# Side-chain edits at the interface of a minibinder and a chitin-binding type-3 domain-containing protein

The target is a chitin-binding type-3 domain-containing protein, or possibly one domain of it: MGKWLDGARAVRAAMDLAGAQLNDAVALDAMAIYPAWEIGKAYSVDDRVRHGEYLYRVVQAHTSQADWTPDSTPALWVKVSVDEWPEFVQPTGAHDAYNTGDKVTYNGSRYVCTMDANVYAPDVSGWEKQ

The starting design is an 87-residue minibinder: SKHTSKEVLIALANNMLDILMEALKGMLDWSVEEVKQLLKYAEQQFKKGFIKPFGVTKKEEKEVLKAFRKKAKEVLEEWKKAKKANQ

Co-folded model of the target and the binder:
Amino acid sequence: MGKWLDGARAVRAAMDLAGAQLNDAVALDAMAIYPAWEIGKAYSVDDRVRHGEYLYRVVQAHTSQADWTPDSTPALWVKVSVDEWPEFVQPTGAHDAYNTGDKVTYNGSRYVCTMDANVYAPDVSGWEKQ
Amino acid sequence: SKHTSKEVLIALANNMLDILMEALKGMLDWSVEEVKQLLKYAEQQFKKGFIKPFGVTKKEEKEVLKAFRKKAKEVLEEWKKAKKANQ
């Protein structure tokens, strides 16, 4: 009988982790499985909630308050989105370098990377402005 | 691009069953029948916890459950191999 309880708990844990493992693109298409934002609830980093028309992710652990809504509180929440043209982030080395085909926004314009292991900004080298 | 409800539910099933397989590596002393019953329980929890919130059609649900059961059969066979190797 204790063996069955251990198995049932493993199933519960597997369900909990399965939802947490969805990447943001899939999570946006699965919004129904995430809870609505609640006032007075303790949130942990990376928890995801529905609020309004969007999915938000916790960036700082906190207990929610009525005037700290996800849409108004960027210190605590980030809107979950799939950005085809994310803002350029200056690479610091090979581990965060861009590769051919990578897409960014830089100074209000869109660029496609034209070389592998690219550590240059789009206005320097290895990018094609769109 | 947007994923269909069916694609998402299949991803959830695969994630859930991969995680459950790891837990089953600690349950090699179970009988085959006990693991079969646990996988059946997992299917019922998947229906209630993931399929129901999506509100998919009966056809879509059947297709997702077919995929779940195929993966669950693979998990059972992998577990049996692990059980035999631990003998």

The site is mostly helical and nonpolar. It runs from target Trp4 through Val11, Ala14, Met15 and Ala18 to Leu22, Val26 and Ile33, with polar groups at Lys3, Gln21 and Asp29. The binder meets it with its first two helices and adjoining loops.

All structures and outcomes are predictions, unsupported by any affinity measurement. Edits always refer to binder residues, and each variant is compared with the parent sequence, the best design up to that point.

## 1. Met16→Phe, Met27→Tyr and Asp29→Gln

Binder Met16, in helix 1, rests against target Ala14 and Met15. In the following loop, Met27 grazes target Asp6, Gly7 and Ala10, and binder Asp29 grazes target Lys3. The calculation is indifferent to these edits, so the parent sequence stands. Phe16 adds target Val11, Tyr27 hydrogen-bonds to the target Asp6 backbone, and Gln29 has no stable partner. Binder His3 loses contacts with target Val26 and Asp29, which may offset the gains.

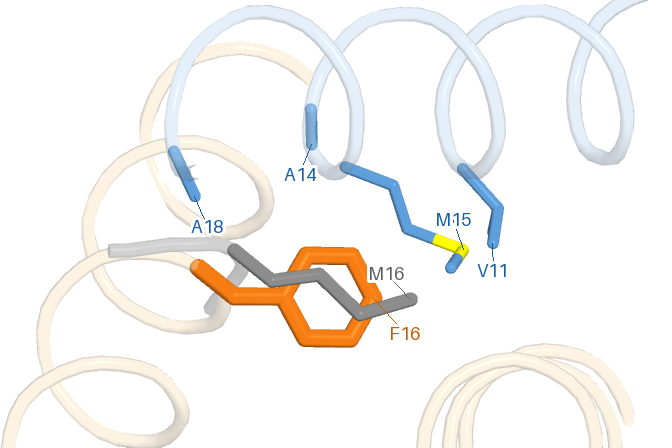
Met16→Phe, with the old side chain gray, the new one orange, and target Val11, Ala14, Met15 and Ala18 blue. In every panel, a dashed line is a polar contact in that particular model; some don't hold up in repeat predictions, and the text doesn't count them.

## 2. Ala11→Met

Ala11, in helix 1 of the binder, only just reaches target Leu22. Methionine is favored by the calculation and is carried forward. It lies against target Val26, and its longer side chain probably covers nonpolar surface that alanine cannot, although binder Val8 loses contact with target Asp29 and Ala30.

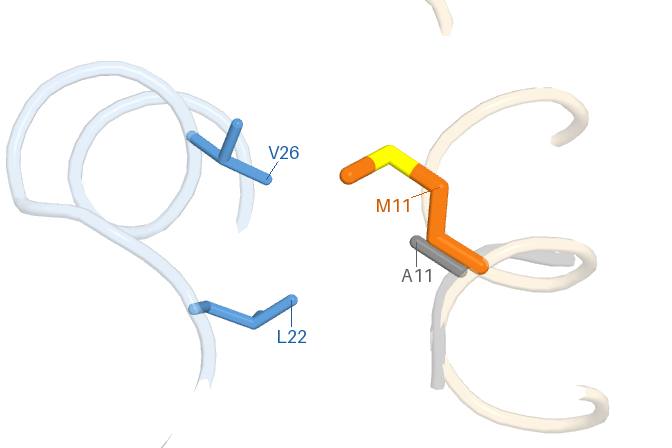
Ala11→Met beside target Leu22 and Val26.

## 3. Ile19→Leu, Met27→Ser and Leu38→Gly

Binder Ile19 contacts target Ala14 and Leu17, Met27 skims the surface near target Gly7, and Leu38 in helix 2 covers target Trp4, Gly7 and Val11. This variant is strongly disfavored and is dropped. Leu19 keeps the same partners, Ser27 disengages, and Gly38 retains only a trace of contact with target Val11. Lost packing and glycine's poor helix propensity make position 38 the likeliest cause, though it is not isolated.

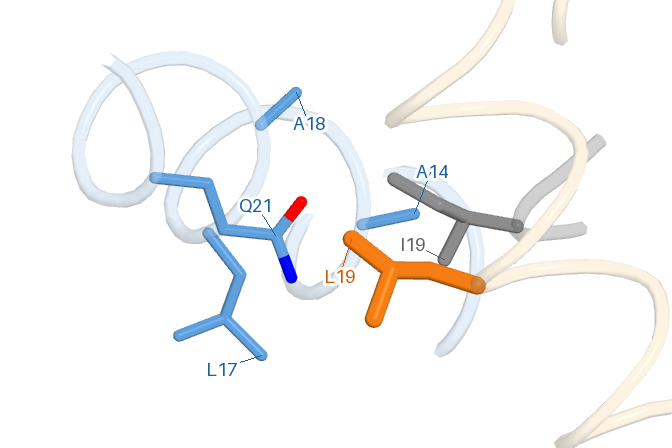
Ile19→Leu with target Ala14, Leu17, Ala18 and Gln21.

## 4. Asn15→Leu, Met16→Phe and Ile19→Asn

Along binder helix 1, Asn15 hydrogen-bonds to the target Ala18 backbone, Met16 meets target Ala14 and Met15, and Ile19 meets target Ala14 and Leu17. The calculation favors the combination, which becomes the parent sequence.

Leu15 lies against target Ala18 and Gln21, and Phe16 extends to target Val11. Asn19 preserves isoleucine's contacts while hydrogen-bonding to target Gln21 and the Ala14 backbone. Satisfying polar groups without giving up packing may explain the gain, but no single edit can be credited.

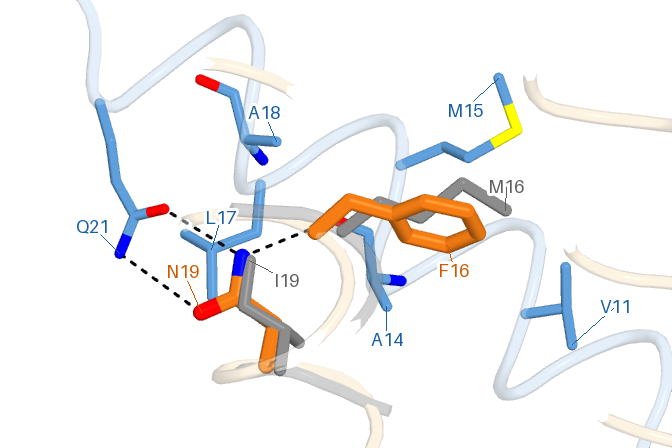
Ile19→Asn and Met16→Phe near target Val11, Ala14, Met15, Leu17 and Gln21.

## 5. Pro53→His

Binder Pro53, in helix 2, touches target Ala32. Histidine is neither favored nor disfavored, and proline stays. The new ring meets the same alanine, suggesting that extra bulk and polarity have little to engage here.

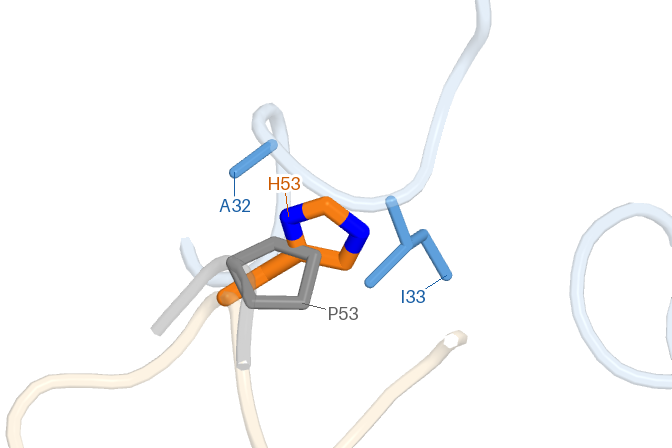
Pro53→His next to target Ala32 and Ile33.

## 6. His3→Tyr, Leu9→Ala and Gln44→Glu

His3, in the binder's N-terminal loop, hydrogen-bonds to target Asp29 through both backbone and side chain, while Leu9 and Gln44 have no lasting target contact. The calculation shows no preference, and the edits are not kept. Tyr3 retains the backbone bond and exchanges the side-chain bond for contact with target Val26. A new backbone bond between binder Lys2 and target Asp29 may help compensate.

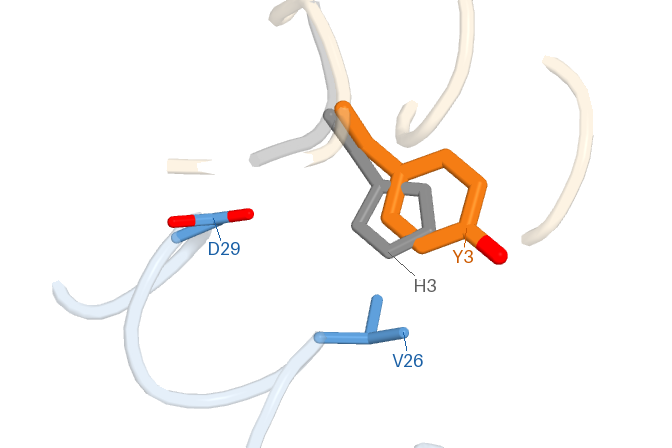
His3→Tyr with target Val26 and Asp29.

## 7. Leu15→Ser and Asn19→Leu

Binder Leu15 covers target Ala18 and Gln21, and Asn19 hydrogen-bonds to target Ala14 and Gln21. The pair of edits is disfavored by the calculation and set aside. Ser15 bonds to target Gln21 but gives up its packing, while Leu19 touches target Ala14, Leu17 and Ala18 without hydrogen bonds. The placement of polar and nonpolar groups appears to matter, although either edit could be responsible.

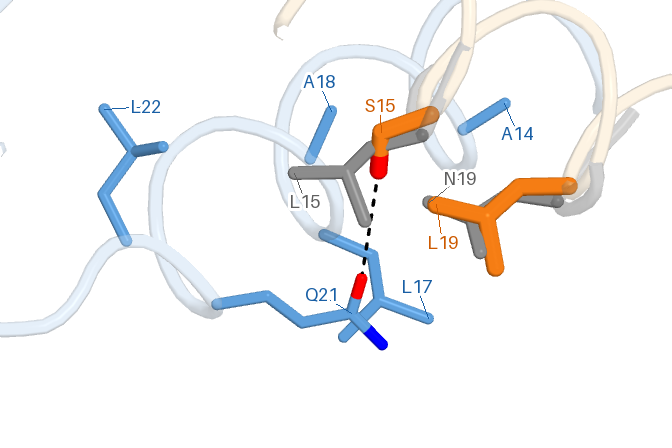
Asn19→Leu and Leu15→Ser facing target Ala14, Leu17, Ala18 and Gln21.

## 8. Leu12→Ser

Leu12, in binder helix 1, sits among target Ala18, Leu22 and Ile33. The calculation disfavors serine, so leucine remains. Ser12 only brushes target Ala18 and Leu22, and binder Phe50 also loses target Ala18. A short polar side chain probably leaves this hydrophobic patch underfilled.

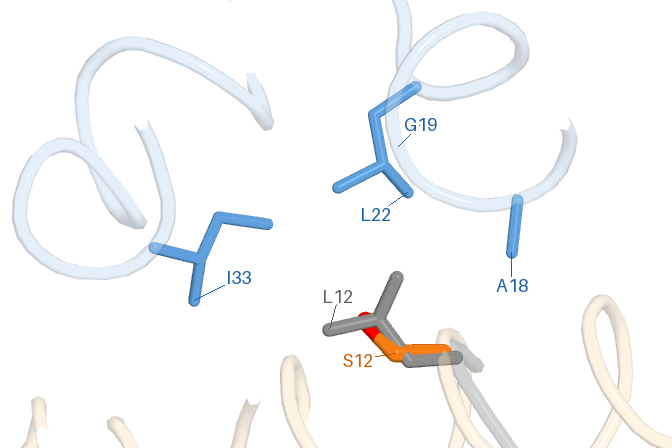
Leu12→Ser among target Ala18, Gly19, Leu22 and Ile33.

## 9. Leu12→Ala and Leu20→Met

Binder Leu12 is again removed from its patch, while Leu20, which contacts target Ala10 and Val11, becomes methionine. This variant is disfavored and discarded. Ala12 scarcely reaches target Ala18, and Met20 shifts to target Val11 and Ala14. Together with variant 8, this suggests that lost volume at position 12 is costly even without added polarity, though Met20 may contribute.

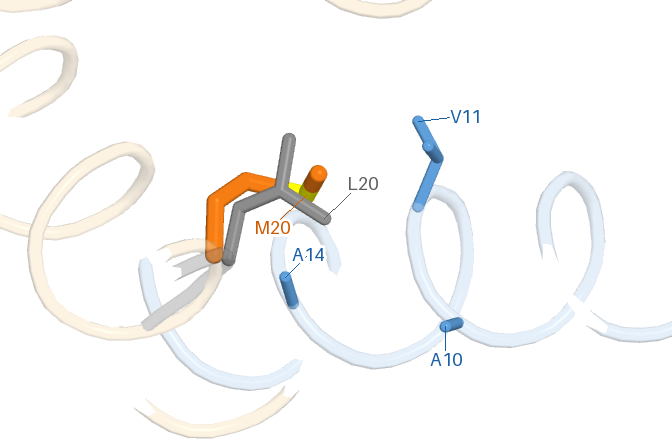
Leu20→Met beside target Ala10, Val11 and Ala14.

## 10. Glu34→Gln and Leu38→Met

In binder helix 2, Glu34 forms a salt bridge with target Lys3, and Leu38 spans target Trp4, Gly7 and Val11. The variant comes out level with the parent sequence, which is retained. Gln34 loses the bridge, Met38 keeps target Gly7 and Val11, and binder Trp30 and Gln37 lose target Trp4. The salt bridge seems dispensable, and methionine plausibly supplies enough nonpolar bulk.

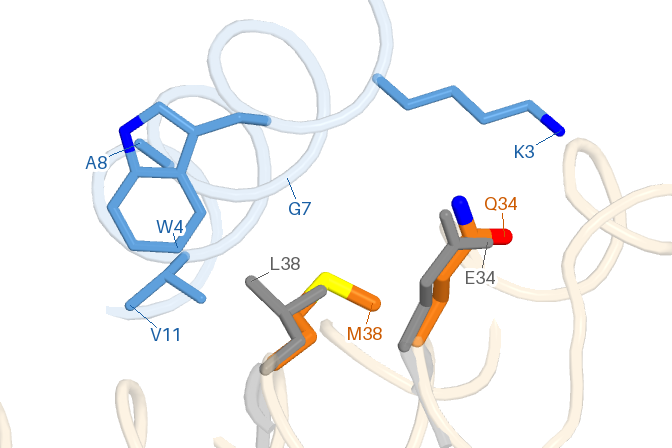
Leu38→Met and Glu34→Gln with target Lys3, Trp4, Gly7 and Val11.

## 11. His3→Lys, Leu15→Asn and Ala82→Val

Binder His3 bonds to target Asp29, Leu15 meets target Ala18 and Gln21, and Ala82 in helix 3 lies off the interface. The calculation favors neither design, leaving the parent sequence unchanged. Binder Lys3 keeps the backbone bond and touches target Val26, without forming a salt bridge. Asn15 keeps leucine's partners, so covering them may matter more than being strictly nonpolar.

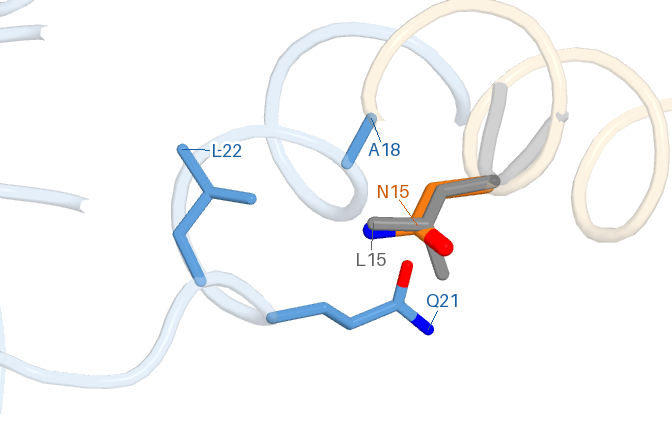
Leu15→Asn near target Ala18, Gln21 and Leu22.

## 12. Lys59→Glu

Lys59, in binder helix 3, makes no persistent target contact. Reversing its charge is neutral in the calculation and is not adopted. Glu59 likewise finds no partner, which probably accounts for the lack of effect.

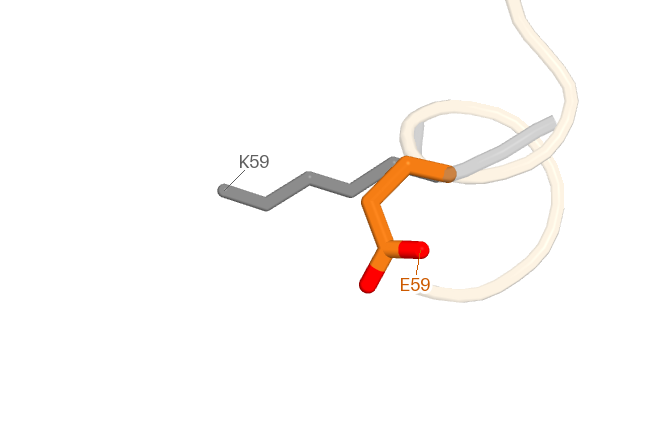
Lys59→Glu, with no target residue near enough to be drawn.

## 13. Phe16→Met and Phe54→Leu

Binder Phe16 touches target Val11, Ala14 and Met15, and Phe54 in helix 2 touches target Ala30 and Ile33. Favored by the calculation, both edits enter the parent sequence. The restored Met16 gives up target Val11, Leu54 keeps the ring's partners, and binder Val8 regains target Ala30. Aliphatic side chains may fit more easily, but the contacts do not clearly explain the gain or assign it to either edit.

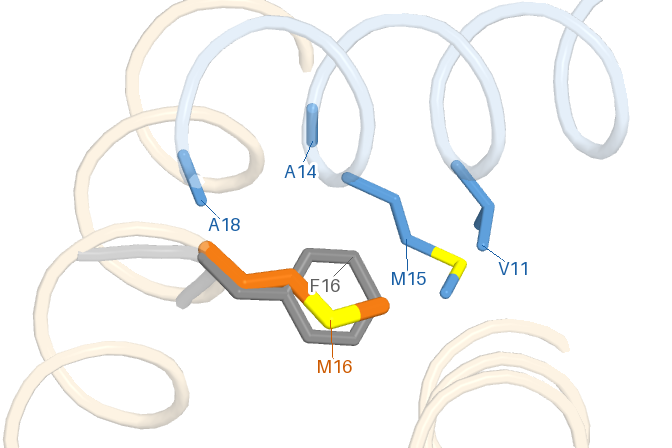
Phe16→Met against target Val11, Ala14, Met15 and Ala18.

## 14. Leu38→Ile, Phe46→Ile and Phe50→Ile

Along binder helix 2, Leu38 covers target Trp4, Gly7 and Val11, Phe46 grazes target Met15, and Phe50 bridges target Met15 and Ile33. The isoleucines are disfavored as a set, and none is kept. Ile38 loses target Val11, Ile50 loses target Ile33, and Ile46 remains marginal. Shorter reach and β-branching, which suits helices less well, may both contribute.

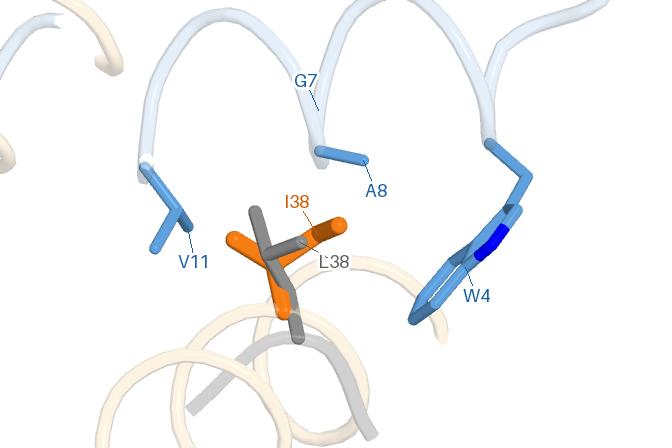
Leu38→Ile with target Trp4, Gly7, Ala8 and Val11.

## 15. Gln37→Trp

Gln37, in binder helix 2, lies against target Trp4. Tryptophan makes no appreciable difference to the calculation, and glutamine stays. Trp37 meets the same residue, but binder Trp30, Leu38 and Tyr41 lose it, so the large ring seems mainly to replace existing contacts.

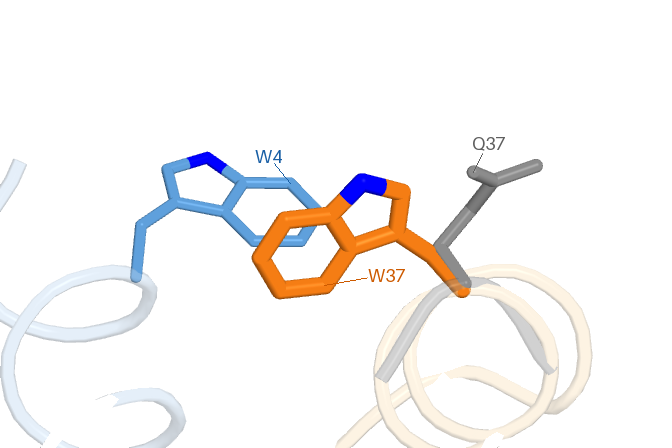
Gln37→Trp beside target Trp4.

## 16. Leu12→Tyr and Pro53→Ser

Binder Leu12 contacts target Ala18, Leu22 and Ile33, and Pro53 contacts target Ala32. The calculation disfavors the variant, and the parent sequence holds. Ser53 keeps its neighbor. Tyr12 hydrogen-bonds to the target Met15 backbone and touches target Ala18 and Gly19, but abandons Leu22 and Ile33. That loss is the likely cause, consistent with the other replacements of Leu12.

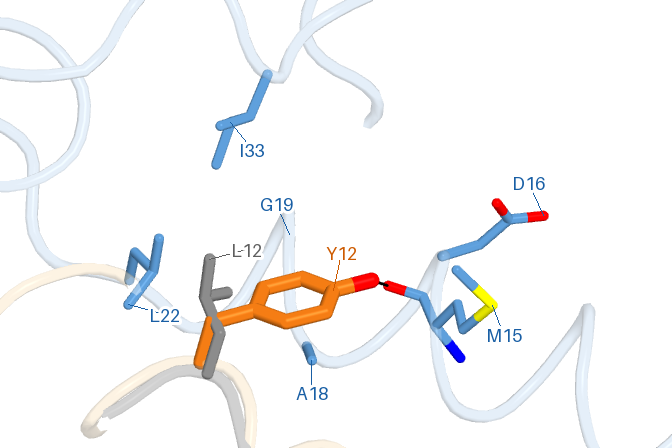
Leu12→Tyr among target Met15, Ala18, Gly19, Leu22 and Ile33.

## 17. Ala23→Tyr

Ala23, in binder helix 1, makes only glancing contact with target Ala10. Tyrosine is neither favored nor disfavored and is not carried forward. It lies across target Ala10 and Ala13, but covering this edge of the site apparently adds little.

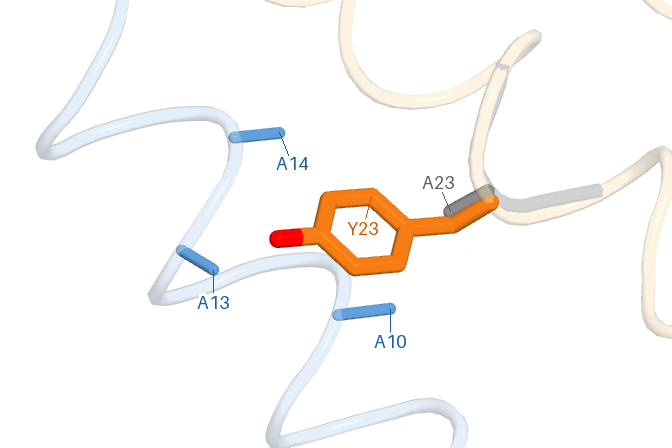
Ala23→Tyr over target Ala10, Ala13 and Ala14.

## What the predictions favor

The best design overall is variant 13: SKHTSKEVLIMLANLMLDNLMEALKGMLDWSVEEVKQLLKYAEQQFKKGFIKPLGVTKKEEKEVLKAFRKKAKEVLEEWKKAKKANQ

It carries Ala11→Met, Asn15→Leu, Ile19→Asn and Phe54→Leu. The calculation strongly favors it over the starting design and predicts its interface with confidence.

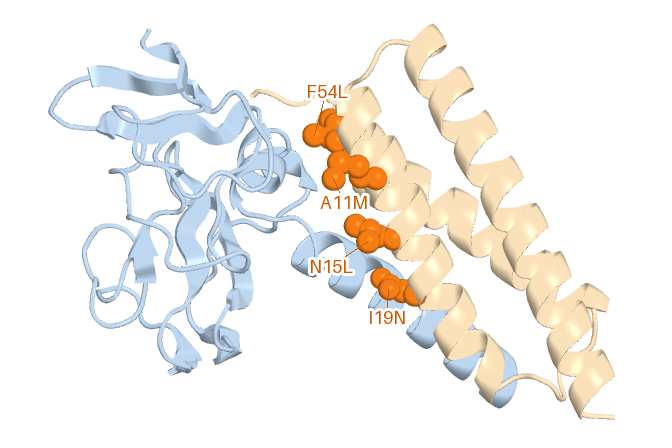
The final complex, with the target pale blue, the binder pale orange, and side chains that differ from the start as orange spheres.

The predictions favor a binder that fits medium-sized nonpolar side chains to this surface. In helix 1, the clearest preferences are Leu12 against target Ala18, Leu22 and Ile33, and a long Met11 reaching target Val26. Binder Leu15, Met16 and a hydrogen-bonding Asn19 complete that face, though their support comes from combined edits.

In helix 2, the results point to leucine or methionine at position 38 over target Val11, Phe50 spanning target Met15 and Ile33, and Leu54 beside target Ala30, again on the evidence of combined edits. Binder Trp30 and Tyr41 flank target Trp4 but are never varied. At binder position 3, the backbone bond to target Asp29 survives each side chain tried.

The changes to avoid are small residues or tyrosine at position 12, serine at 15 paired with leucine at 19, and combinations that put glycine or isoleucine into the packing face of helix 2. Larger rings at the rim and charge changes away from the interface bring no predicted gain in binding.